Mutating a Minibinder Against Arabidopsis PAP11

The starting design was a 95-residue minibinder that rested its second and third helices against probable plastid-lipid-associated protein 11 (PAP11), a chloroplast protein of Arabidopsis thaliana.

Target sequence: CSIFANPAQRAKRKLLELISEEDRGLRTQKDPKKRDEIVNAIESMTVIGRSSITTDDSLSATWRLLWTTEKEQLFIIEKAGLFGTTAGDVLQVIDVNKRILNNVITFPPDGVFFVRSDIDIASPQRVNFRFNSAVLRGKNWELPLPPFGKGWFENVYMDGEIRVAKDIRGDYLIVDRAPYNWTESFV

Starting binder sequence: SPETYLEQAKELLREAKELARQAVEEDRAGNYQEALDLYFQAIWKLLRALFELELALEQETDPSRREQLERLIKELEDKIREYLERARQLEEKLS

Folding the sequences together gives this model.
Amino acid sequence: CSIFANPAQRAKRKLLELISEEDRGLRTQKDPKKRDEIVNAIESMTVIGRSSITTDDSLSATWRLLWTTEKEQLFIIEKAGLFGTTAGDVLQVIDVNKRILNNVITFPPDGVFFVRSDIDIASPQRVNFRFNSAVLRGKNWELPLPPFGKGWFENVYMDGEIRVAKDIRGDYLIVDRAPYNWTESFV
Amino acid sequence: SPETYLEQAKELLREAKELARQAVEEDRAGNYQEALDLYFQAIWKLLRALFELELALEQETDPSRREQLERLIKELEDKIREYLERARQLEEKLS
Repeated sequence: CSIFANPAQRAKRKLLELISEEDRGLRTQKDPKKRDEIVNAIESMTVIGRSSITTDDSLSATWRLLWTTEKEQLFIIEKAGLFGTTAGDVLQVIDVNKRILNNVITFPPDGVFFVRSDIDIASPQRVNFRFNSAVLRGKNWELPLPPFGKGWFENVYMDGEIRVAKDIRGDYLIVDRAPYNWTESFV
Repeated sequence: SPETYLEQAKELLREAKELARQAVEEDRAGNYQEALDLYFQAIWKLLRALFELELALEQETDPSRREQLERLIKELEDKIREYLERARQLEEKLS
């Protein structure tokens, strides 16, 4: 019975319910009231997660996008139809020990947009990143793209299931741990 | 501002047109991989331009200017489809 669930579990459940039908954020872009509700729920998670260390080895994972406000990522997801496909899983693949973050947008069956970044831990919750290469890949072709920029994000809440982050641009990200590991092909 | 995004989109469109021109030259010279790479670079520039135009439309309130932006967006999507078709044809030559 949820009547006796602790406040952290209630806040987490509310957040996950709020984002569950937002199409990873595409619907939220058109609904400022819904965005405000989700941001308020994120602030509750921020309070719960303050003082925790969210940059330890448990950050190393394949993370799968549940919701974001980042307009460039949402644009790429939305425009997959121009290429005759749909965006599959959208991932952040992090290895703290190797100091790597890879951002991946999959376009089944064979497409991928892939950005490789270097990271460094700036504080118990903050990660700095610098993009160092990007590629758009299809079945029989690959296009290297110029890398673009650097920044930081803060993991304001992290547990065994989800991670909630804010970044330098004021954007939000909510991800869960994928039940698989994604690795770059060495073909 | 809408004007800033529009200016950025116009520059990206000029760059995409030049890349497409170069792609045609490489195709005529039989350098199909080079042509393919140039077409995808052009497509990428067009996608970036499309993003800027959608940002401009989001902020534009004048109905006449909104209609103009909507026409540009549609023209750009059509151009992207056109270049993708040319790229697929080149891919088949390389297969």

On helix 2, binder Phe40 met target Trp141, binder Trp44 covered target Phe113 and Leu145, and binder Leu50 and Phe51 leaned on target Phe75. Binder Ile43, Leu47 and Leu84 gathered around target Phe83. Salt bridges joined binder Glu54 and Glu77 to target Lys79, and binder Glu58 to target Lys71. Every structure and outcome described here was computed, and none was measured.

The first candidate, p.Asp37Leu + p.Leu47Phe + p.Leu55Trp, came out slightly behind the starting design in the prediction. All three mutations lay on helix 2. Binder Leu47 had reached only target Phe83, whereas phenylalanine also reached Phe75, Ile76 and Lys79. Binder Leu37 grazed target residues 141 to 143, where aspartate had made no lasting contact. Binder Trp55 pressed against target Lys71, which leucine had only brushed, and that lysine's salt bridge to binder Glu58 disappeared, perhaps offsetting the added packing. The starting design remained the current lead.

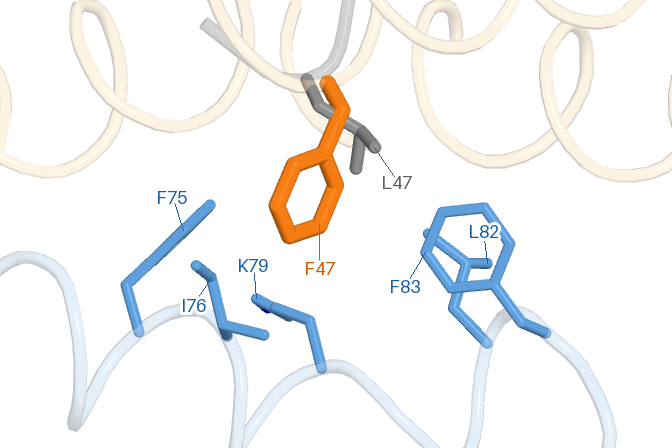
The p.Leu47Phe site, with the old side chain in gray, the new one in orange, and target Phe75, Ile76, Lys79, Leu82 and Phe83 in blue. Throughout, dashed lines are the polar contacts of just the one model drawn; only those that persist from model to model count as bonds in the text.

The pair p.Asp37Leu + p.Leu47Trp was predicted to be damaging and was dropped. Binder Leu37 now lay against target Trp141, and binder Trp47 extended beyond target Phe83 to Phe75, Ile76 and Lys79. However, binder Leu50 lost touch with target Lys79. The bulky indole may have crowded its neighbours, although the paired mutations left the cause uncertain.

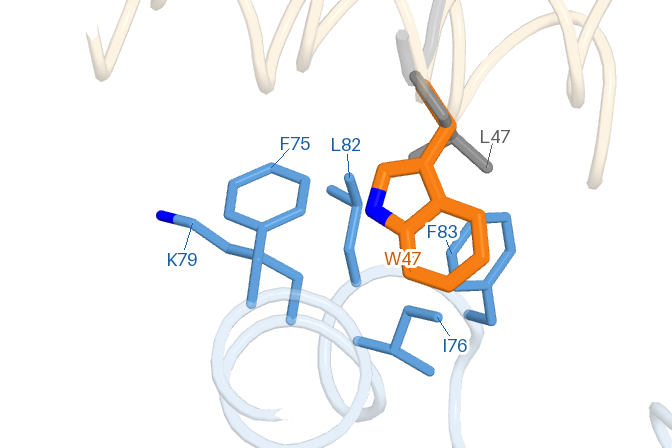
The p.Leu47Trp site among target Phe75, Ile76, Lys79, Leu82 and Phe83.

Next, p.Asp37Leu + p.Leu47Phe + p.Ala87Leu gave a predicted gain and became the current lead. Binder Phe47 again spanned target Phe75, Ile76, Lys79 and Phe83, while binder Leu37 skimmed target Glu142 and Leu143. Binder position 87, on helix 3, had no stable target partner before or after, but binder Ile80 gained contact with target Phe83. Binder Leu50 again lost target Lys79, so that loss was compatible with improvement. A phenyl ring plausibly suited this largely hydrophobic patch, though the first candidate showed that the result depended on the accompanying mutations.

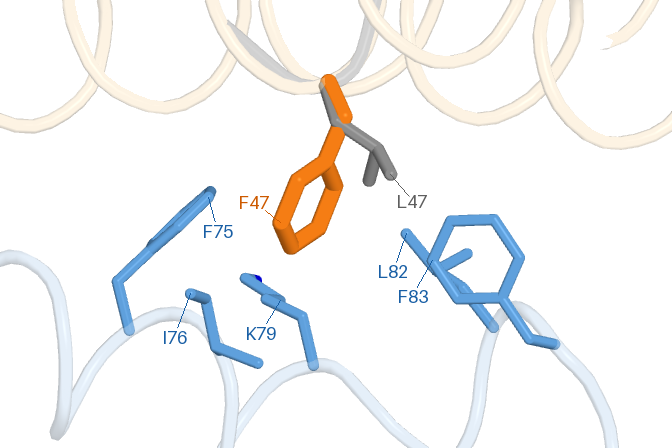
The p.Leu47Phe site beside target Phe75, Ile76, Lys79, Leu82 and Phe83.

Made from this new lead, p.Leu37Tyr + p.Leu87Ala was predicted to be neutral. Binder Tyr37 settled against target Leu143 and Pro144, replacing the leucine's glancing contacts, and the restored binder Ala87 did not engage the target. Closer packing at this edge brought no evident net benefit, and the current lead was kept.

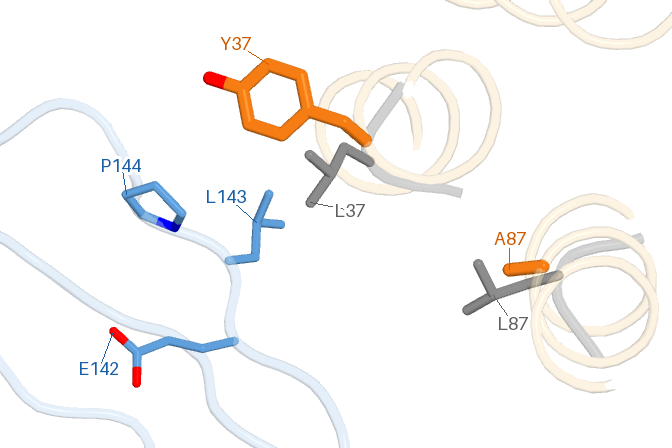
The mutations p.Leu37Tyr + p.Leu87Ala, with target Glu142, Leu143 and Pro144.

On helix 3, p.Glu77Met + p.Ile80Leu produced a large predicted loss and was discarded. Binder Met77 still touched target Leu82 but could not replace the glutamate's salt bridge to target Lys79, and the bridge from binder Glu54 vanished too. Binder Leu80 kept target Leu82 but lost Phe83. New packing elsewhere, on target Trp141, Leu143 and Leu82, did not compensate. Depriving the lysine of its acidic partners was a likely cause, although neither mutation was tested alone.

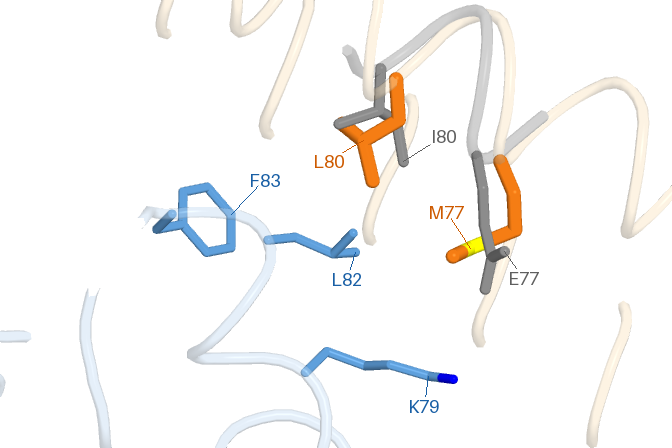
The mutations p.Glu77Met + p.Ile80Leu, with target Lys79, Leu82 and Phe83.

The candidate p.Phe51Trp + p.Leu87Ala was predicted to be tolerated, without displacing the current lead. On helix 2, binder Trp51 met target Lys71, Glu72 and Phe75 just as phenylalanine had, so the larger ring found no new partner. Binder Ala87 remained out of contact. Among other shifts, binder Leu36 and Leu37 gained target Trp141, while binder Glu54 lost its bridge to target Lys79. That loss appeared bearable with binder Glu77 still in place.

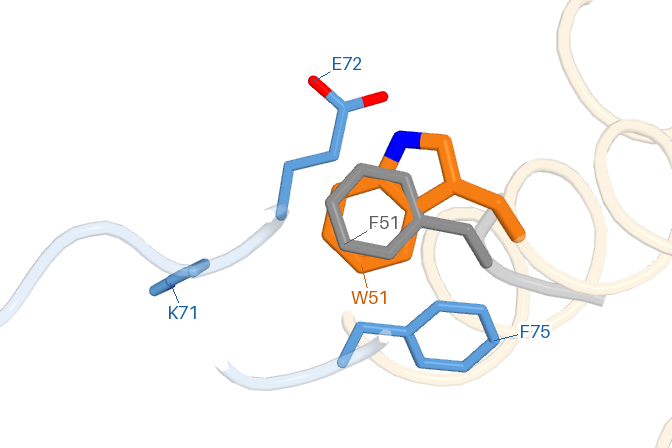
The p.Phe51Trp site beside target Lys71, Glu72 and Phe75.

The combination p.Lys45Gln + p.Leu87Ala came out ahead in the prediction and was carried forward. Neither binder position 45, on helix 2, nor position 87 held a lasting target contact in either form. Elsewhere, binder Leu36 and Leu37 gained target Trp141, and binder Gln41 took over target Leu143 from binder Phe40. The same shifts had occurred in the preceding neutral candidate, although here the binder's Glu54 bridge survived. The contacts did not clearly explain the gain.

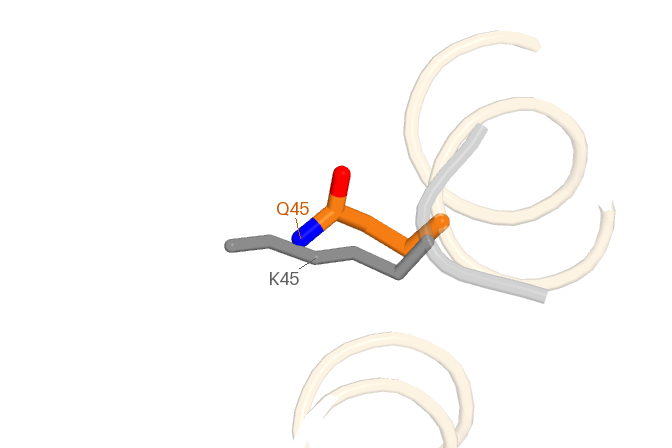
The p.Lys45Gln site, with no target residue near enough to be drawn.

With p.Leu36Met + p.Gln45Lys, the prediction was essentially unchanged, and the current lead stood. Methionine at binder position 36, on helix 2, rested on target Trp141 as leucine had, suggesting that either aliphatic chain could serve. The restored binder Lys45 found no target partner, and its return without a net penalty cautioned against crediting glutamine alone for the previous gain.

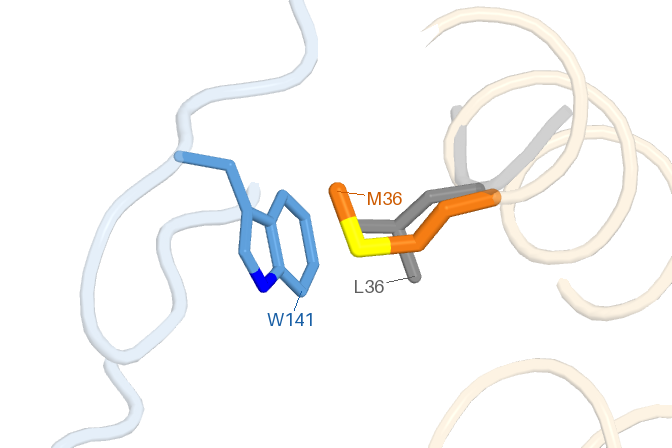
The p.Leu36Met site next to target Trp141.

The single mutation p.Leu55Glu was predicted to be neutral and was not retained. Binder Glu55 formed a salt bridge with target Lys71, which leucine had only grazed. Meanwhile, binder Glu54 came close to the like-charged target Glu78, and binder Leu37 lost target Trp141. These changes may have cancelled out, or a lysine already paired with binder Glu58 may have had little to gain from another acid.

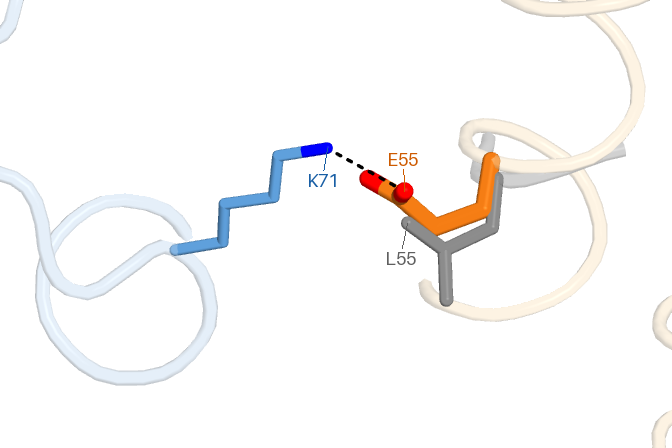
The p.Leu55Glu site next to target Lys71.

The pair p.Gln33Arg + p.Gln45Lys was expected neither to help nor to hurt. On helix 2, binder Gln33 had brushed target Trp141, whereas arginine donated a hydrogen bond to the backbone of target Asn140. Binder Glu91 added contacts with target Lys139 and Asn140, and binder Lys45 stayed unengaged. Surface hydrogen bonds compete with water, which may explain why this candidate did not replace the current lead.

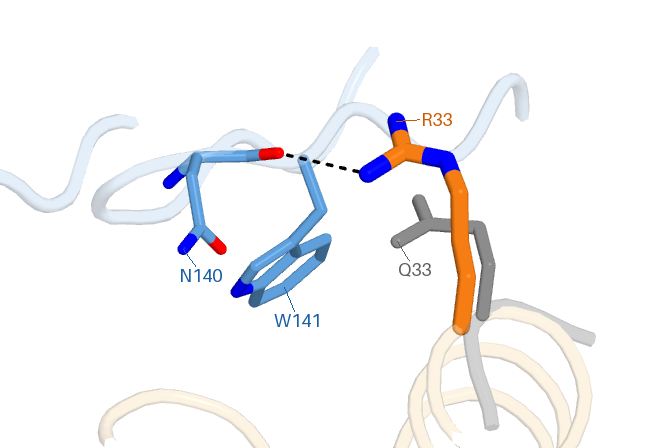
The p.Gln33Arg site beside target Asn140 and Trp141.

The candidate p.Gln45Lys + p.Glu91Tyr was predicted to be deleterious and was set aside. Binder Glu91, near the end of helix 3, had both lain against target Trp141 and hydrogen-bonded to it. Tyrosine transferred these interactions to target Asn140, and binder Leu37 also lost the tryptophan. Because the noncontacting binder Lys45 had been tolerated in other candidates, the loosened hold on target Trp141 was the likelier cause.

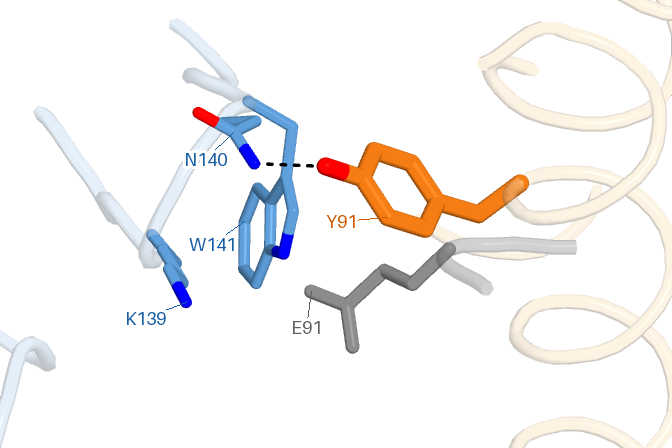
The p.Glu91Tyr site near target Lys139, Asn140 and Trp141.

The triple mutation p.Gln33Tyr + p.Arg48Met + p.Leu84Met was predicted to be advantageous and became the current lead. Binder Tyr33 turned a marginal contact with target Trp141 into steady packing, as an aromatic ring can against an indole. Binder Met84, on helix 3, preserved the leucine's contact with target Phe83, while binder position 48, on helix 2, engaged the target with neither side chain. Binder Glu91 gained target Lys139 and Asn140, and binder Ile80 lost target Phe83. The tyrosine offered the most visible explanation, but its contribution was not isolated.

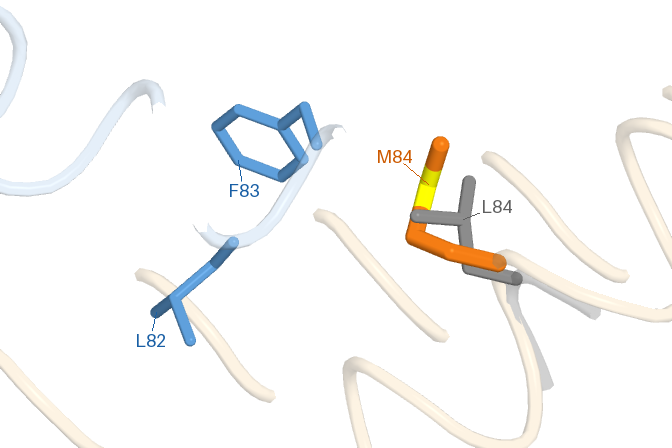
The p.Leu84Met site beside target Leu82 and Phe83.

From there, p.Met48Trp + p.Leu55Glu came out level in the prediction and was not adopted. Binder Trp48 reached target Glu72 and Ile76, which methionine had not. Binder Glu55 again paired with target Lys71, but binder Glu58 lost its own bridge to that lysine. Contacts of binder Glu54 with target Phe75 and binder Glu91 with target Lys139 also lapsed, possibly offsetting the new packing.

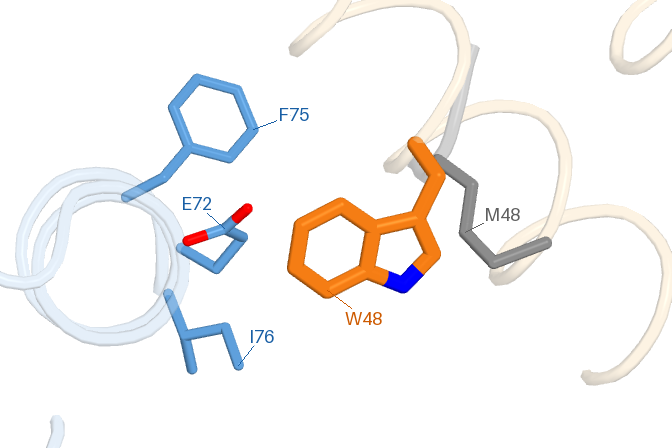
The p.Met48Trp site with target Glu72, Phe75 and Ile76.

The pair p.Met48Trp + p.Arg88Tyr was predicted to be beneficial, and both mutations were kept. Binder Trp48 again brought a previously unengaged position against target Glu72 and Ile76. On helix 3, binder Tyr88 maintained the arginine's hydrogen bond to the backbone of target Phe83, and no contacts were lost elsewhere. The indole's broad surface may have paid off once the surrounding interactions survived, or the tyrosine may have contributed in its own right.

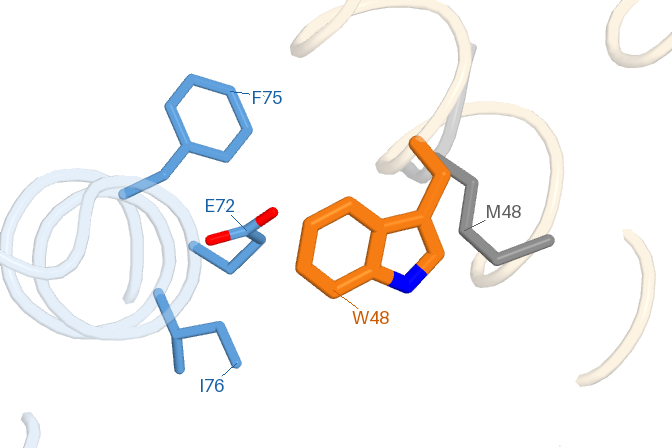
The p.Met48Trp site facing target Glu72, Phe75 and Ile76.

This last candidate was the best overall and came out far ahead of the starting design in the prediction, with a confidently modelled interface. It carried p.Gln33Tyr + p.Asp37Leu + p.Lys45Gln + p.Leu47Phe + p.Arg48Trp + p.Leu84Met + p.Arg88Tyr.

Final binder sequence: SPETYLEQAKELLREAKELARQAVEEDRAGNYYEALLLYFQAIWQLFWALFELELALEQETDPSRREQLERLIKELEDKIREYMERAYQLEEKLS

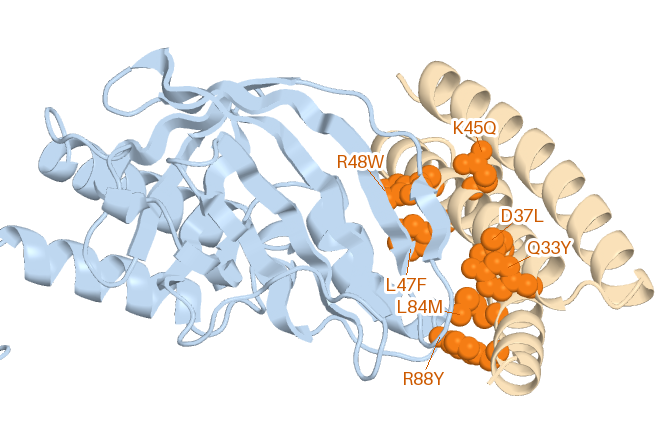
The final complex, with the target in pale blue, the binder in pale orange, and side chains that differ from the start as orange spheres.

Overall, the predictions favored a binder that covered two hydrophobic regions of PAP11. Against the target's helical patch of Phe75, Ile76 and Phe83, they favored aromatic binder residues Phe47, Trp48 and Phe51, supported by aliphatic chains at 43, 50, 80 and 84 and a hydrogen-bond donor at 88. Against target Trp141 and the neighbouring strands, they favored aromatic binder Tyr33, Phe40 and Trp44, hydrophobic residues at 36 and 37, and the hydrogen-bonding Glu91. Binder acids at 54, 58 and 77 paired with target Lys71 and Lys79. Several of these positions were never varied, so their roles rested on modelled contacts alone. The predictions disfavored candidates with binder Trp47 or Tyr91, slightly disfavored the one with Trp55, and most strongly disfavored replacing binder Glu77 and Ile80 together.